Engineer: The target is an RNA-binding protein from Campylobacterota, and the site is a mostly helical surface. Our binder is a nanobody, numbered sequentially along its chain.

Target: MVKDFIESYTKLLVTHPESVQVKTIDSTDECEELTIYVNQDDVGKIIGKDGKMINAIKAVVSGCKAKGGKNYRISVQPNE

Starting nanobody: EVQLVESGGGLVQPGGSLRLSCAASGFTFSRYAMGWFRQAPGQEREFVALISSSGDYTDYSDSARGRFTISRDNAKNTVYLQMNSLKPEDTGVYFCAATGPREEDSGGLSVYWGQGTQVTVSS

Analyst: All structures and binding effects here are computational predictions, with no experimental measurements behind them.

Engineer: The starting nanobody has no reliable placement on the target, so its contacts are unknown. What does V111F in CDR3 do?

Analyst: It is predicted to weaken binding. The placement stays uncertain with the larger ring, so no contact explains the loss.

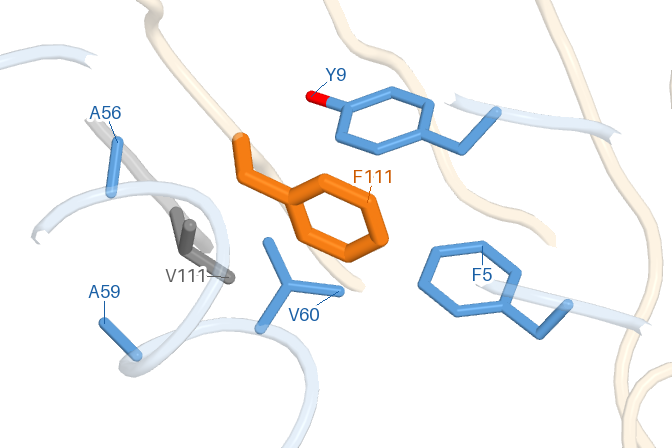
V111F near target F5, Y9 and V60, with the old side chain gray, the new one orange and target residues blue. Each close-up shows one of several predicted models, with close polar atoms joined by dashes; the text follows the consensus of the predictions, so the two can differ.

Engineer: How about D59Q in CDR2 with G100D in CDR3?

Analyst: A predicted loss. Moving a negative charge between these loops leaves the binding mode unresolved.

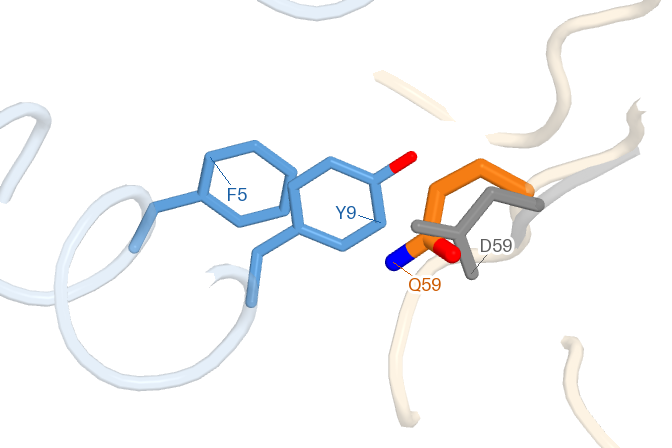
D59Q near target F5 and Y9, with the old binder laid onto the new pose.

Engineer: And two aromatic rings, A33F in CDR1 and L50F in CDR2?

Analyst: The modelled interface deteriorates, again without dependable contacts to interpret. The starting sequence remains the baseline.

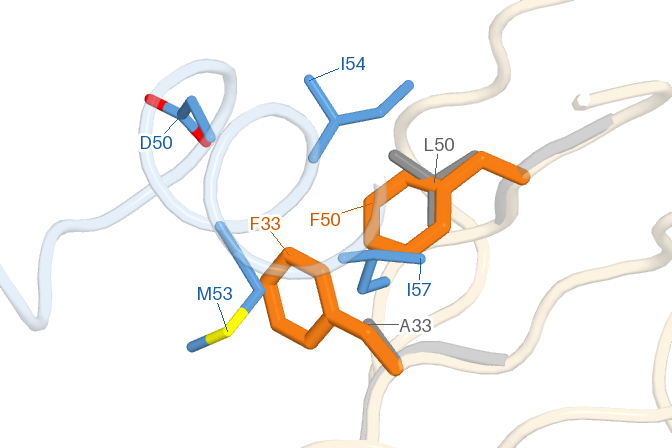
L50F and A33F near target M53, I54 and I57, with the old binder laid onto the new pose.

Engineer: What if CDR3 takes G100E, E103Y, E104R and L109I together?

Analyst: The modelled interface improves, and this becomes the baseline. A defined pose appears: E100 makes a backbone hydrogen bond to target Y9, Y103 lies against target K52 and M53, and I109 meets target N55 and A56. R104 has no lasting partner. No single mutation can take the credit.

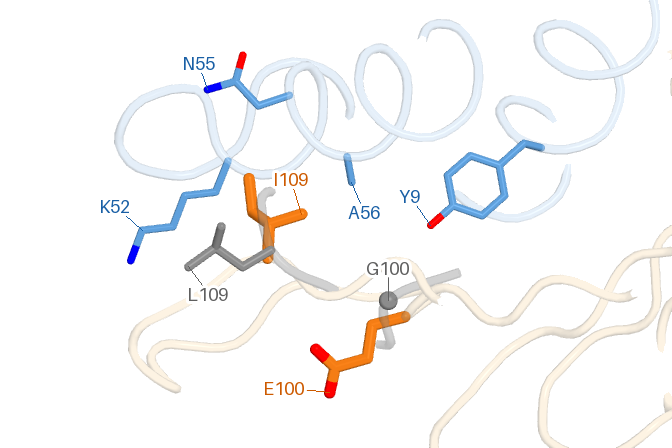
G100E and L109I with target Y9, K52, N55 and A56.

Engineer: In that baseline, D59 rests against target S8 and hydrogen-bonds to it. What about D59T?

Analyst: A large predicted loss, and the pose becomes uncertain. Threonine can hydrogen-bond too, but its branched, neutral side chain probably cannot stand in for the carboxylate.

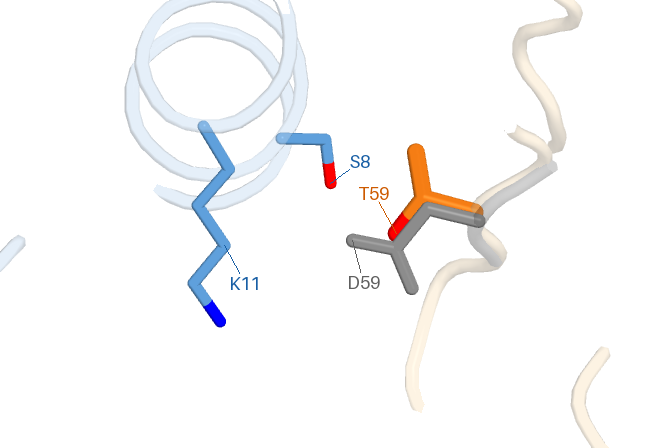
D59T near target S8 and K11, with the variant laid onto the earlier pose.

Engineer: Y103M replaces the ring lying against target K52 and M53. What follows?

Analyst: Predicted binding is about the same, and the baseline keeps Y103. Methionine holds no steady contact, suggesting that the ring's packing contributes little.

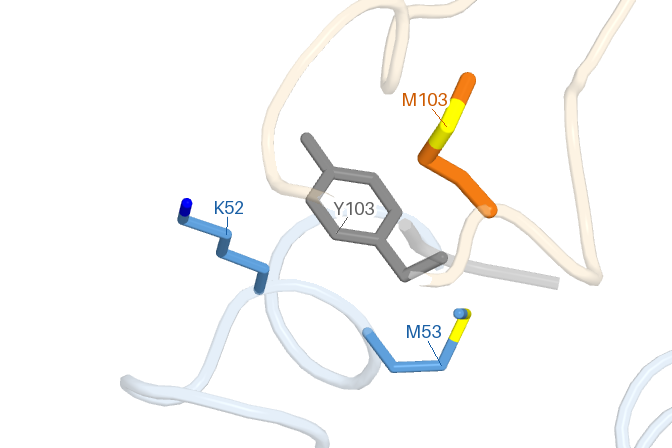
Y103M with target K52 and M53.

Engineer: Back at the partner of target S8, how does D59Q fare alone?

Analyst: It is predicted to weaken binding sharply, leaving no trustworthy pose. Glutamine is longer and uncharged. Taken with threonine, it suggests that aspartate's geometry or charge matters beyond mere polarity.

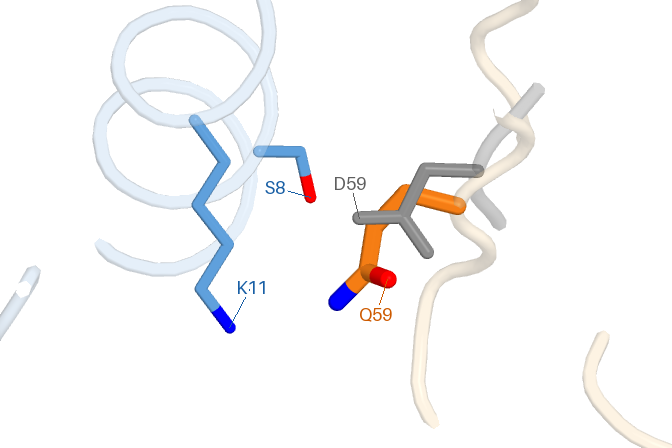
D59Q with target S8 and K11.

Engineer: Y57 in CDR2 hydrogen-bonds to the backbone of target S8 and touches target L12, while E100 has its backbone bond to target Y9. What about Y57F with E100G?

Analyst: The modelled interface deteriorates badly and loses its defined placement. Removing the hydroxyl or loosening CDR3 might be responsible, but this design cannot separate them.

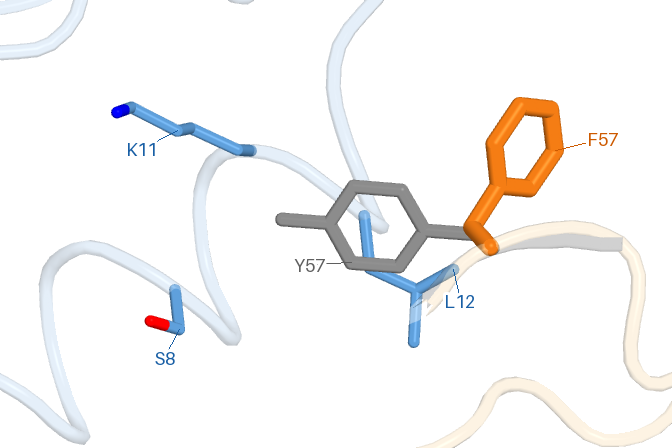
Y57F near target S8, K11 and L12, with the variant laid onto the earlier pose.

Engineer: Consider Y57L, R102S, I109L and V111K. On the target, Y57 contacts S8 and L12, R102 grazes L13 and M53, I109 meets N55 and A56, and V111 sits against A59 and V60.

Analyst: The predicted loss is large, with no reliable pose. Charged lysine on a nonpolar patch is a plausible cause, though it isn't isolated.

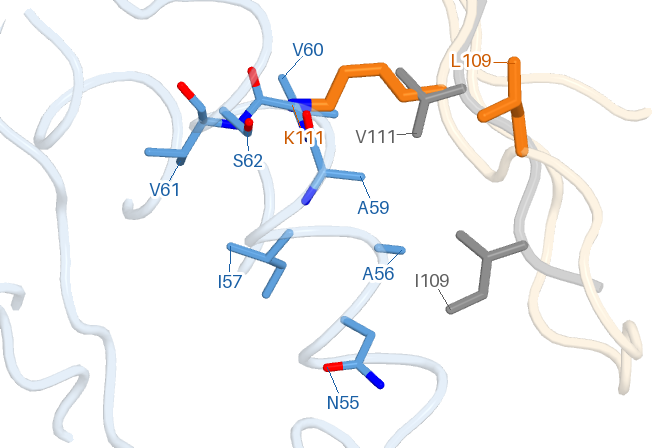
V111K and I109L near target A56, A59 and V60, with the variant laid onto the earlier pose.

Engineer: And L50Y, P101S, Y103L and I109N? L50 rests on target S8 and Y9, and P101 brushes target Y9, L12, L13 and M53. Y103 and I109 lie along the target stretch from K52 to A56.

Analyst: Together they are predicted to weaken binding greatly, and the contacts become unreadable. Tyrosine may crowd the target helix, but the other mutations could contribute.

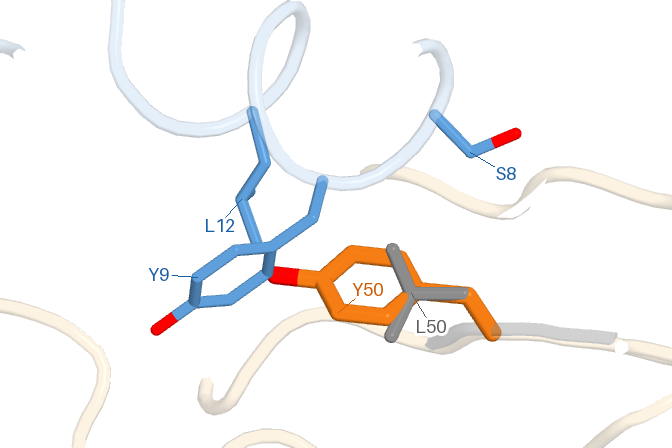
L50Y near target S8, Y9 and L12, with the variant laid onto the earlier pose.

Engineer: L50R with Y103I changes the residues facing target S8 and Y9, and target K52 and M53, respectively. The result?

Analyst: A large predicted loss, without a settled pose. Since position 103 tolerates methionine, I suspect the long, charged arginine more.

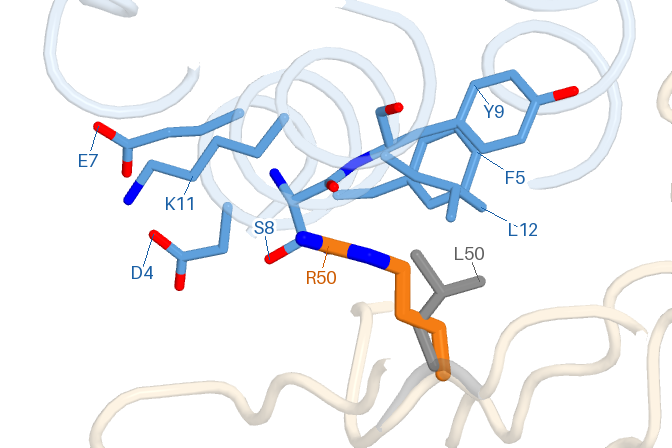
L50R near target F5, S8 and Y9, with the variant laid onto the earlier pose.

Engineer: What about I109V, trimming the side chain against target N55 and A56?

Analyst: The modelled interface holds roughly level, so the baseline stays. Valine makes no persistent contact, which implies that this packing is dispensable.

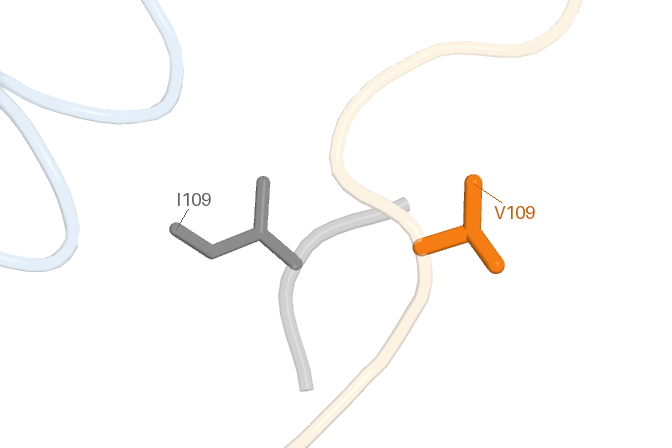
I109V, with the old binder laid onto the new pose and no target residue close enough to draw.

Engineer: Take L50K, D59N, P101S and D105G. L50 and D59 share target S8, P101 skims the patch around target L12, and D105 in CDR3 forms a salt bridge with target K49.

Analyst: The modelled interface deteriorates severely, and its placement is uncertain. Removing two acids and adding lysine could disrupt both polar bonds and packing, with no clear single cause.

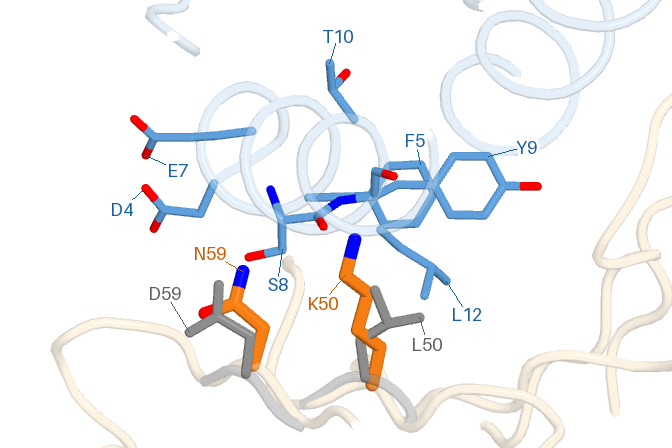
L50K and D59N near target S8, Y9 and L12, with the variant laid onto the earlier pose.

Engineer: T99 in CDR3 touches target Y9, and I109 touches target N55 and A56. What do T99V and I109A do?

Analyst: They are predicted to strengthen binding, and both enter the baseline. V99 reaches target V60 as well as Y9, while A109 has no steady partner. Swapping threonine's hydroxyl for a methyl may suit this hydrophobic patch, though the gain belongs to the pair.

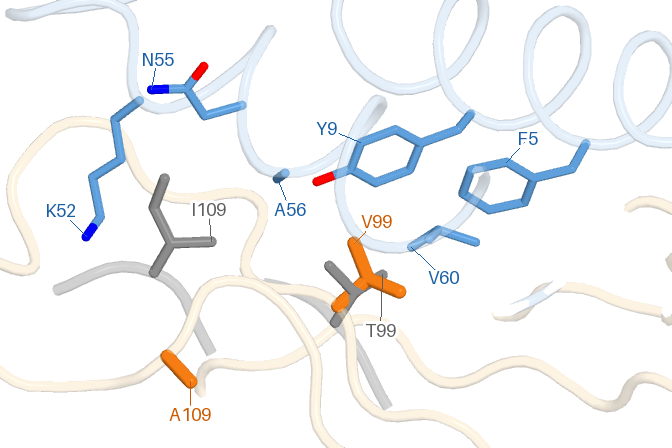
T99V and I109A with target Y9, N55, A56 and V60.

Engineer: How about Y57L, R102S, Y103E and S110A? Y57 still contacts target S8 and L12, R102 and Y103 only graze the area around target M53, and S110 rests on target A56.

Analyst: There is little predicted change, so none is kept. L57 loses the hydrogen bond but retains target L12, which L50 now touches too. A110 keeps target A56, S102 grazes target M53, and E103 has no stable contact. Nonpolar packing may offset the missing bond.

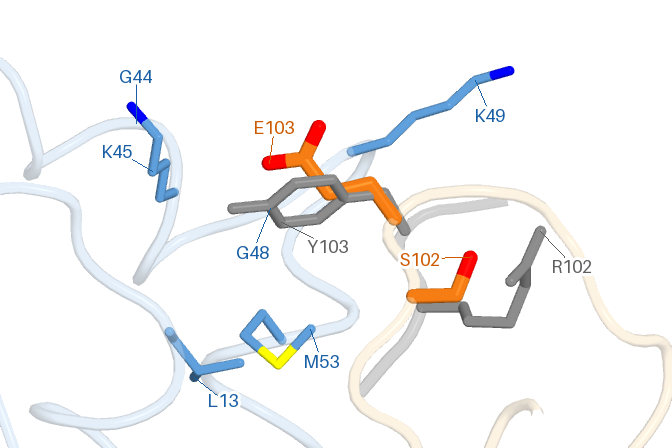
Y103E and R102S with target L13, K49 and M53.

Engineer: E100 now leans on target K52, besides its backbone bond to target Y9. What does E100G do alone?

Analyst: It gives a predicted gain and joins the baseline. Glycine keeps the backbone bond, and V99 picks up target F5, perhaps because the loop settles differently. That casts suspicion on Y57F in the earlier pairing, although the baseline has since changed.

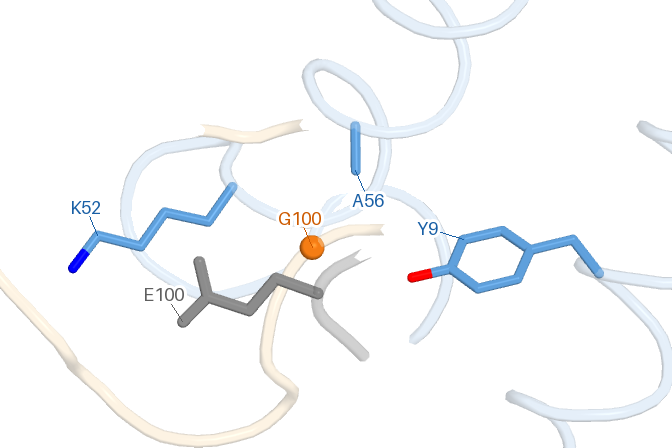
E100G with target Y9, K52 and A56.

Engineer: A33 in CDR1 only just reaches target Y9 and L12. What about A33D?

Analyst: The modelled interface improves, making this the baseline. D33 presses against both residues and hydrogen-bonds to target Y9, and V111 gains target A56. Meanwhile V99 loses target F5 and V60, and G100 loses its bond to target Y9. Aspartate may simply be a better partner for that tyrosine.

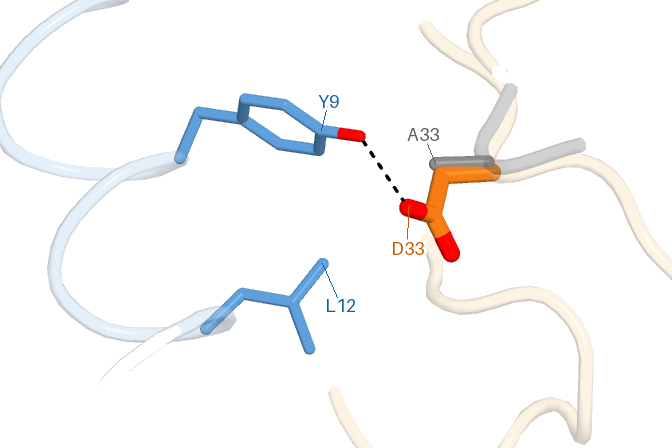
A33D with target Y9 and L12.

Engineer: And L50M, where leucine rests on target S8 and Y9?

Analyst: It is predicted to weaken binding greatly. The pose shifts, M50 merely brushes target M53, and D33 loses target L12. Methionine is also hydrophobic, so leucine's branched shape probably matters.

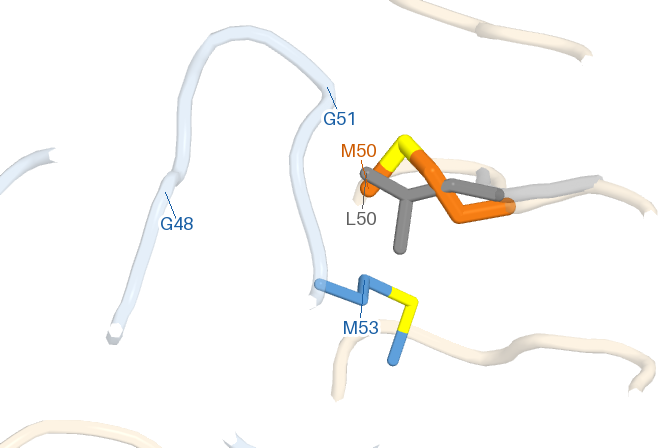
L50M near target G48, G51 and M53, with the old binder laid onto the new pose.

Engineer: Which design is best overall?

Analyst: The one carrying A33D, T99V, E103Y, E104R and L109A relative to the start. It shows a large predicted gain and a confidently modelled interface.

Its sequence: EVQLVESGGGLVQPGGSLRLSCAASGFTFSRYDMGWFRQAPGQEREFVALISSSGDYTDYSDSARGRFTISRDNAKNTVYLQMNSLKPEDTGVYFCAAVGPRYRDSGGASVYWGQGTQVTVSS

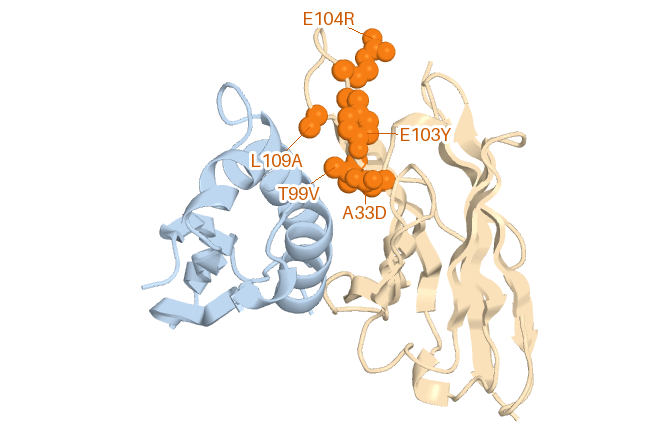
The final complex, with the target pale blue, the binder pale orange and side chains that differ from the start as orange spheres.

Engineer: So what does this target want from a binder?

Analyst: Along the target helix bearing S8, Y9 and L12, the predictions favor short hydrogen-bonding aspartates at binder positions 33 and 59, with compact nonpolar packing from L50 and V99. Binder S52 and Y57 cover target L12, and V111 fits against target A56, A59 and V60.

The framework also contributes, though no mutation probes it. Aromatic F37, F47 and W113 cover the patch around target F5, V60 and C64. Binder E44 hydrogen-bonds to target Y72, and R45 pairs backbones with target C64.

Binder positions 103 and 109 look more tolerant, and glycine suffices at 100. The predictions favor keeping L50 and D59, where even conservative swaps are costly, and, more tentatively, avoiding bulk or charge at 111.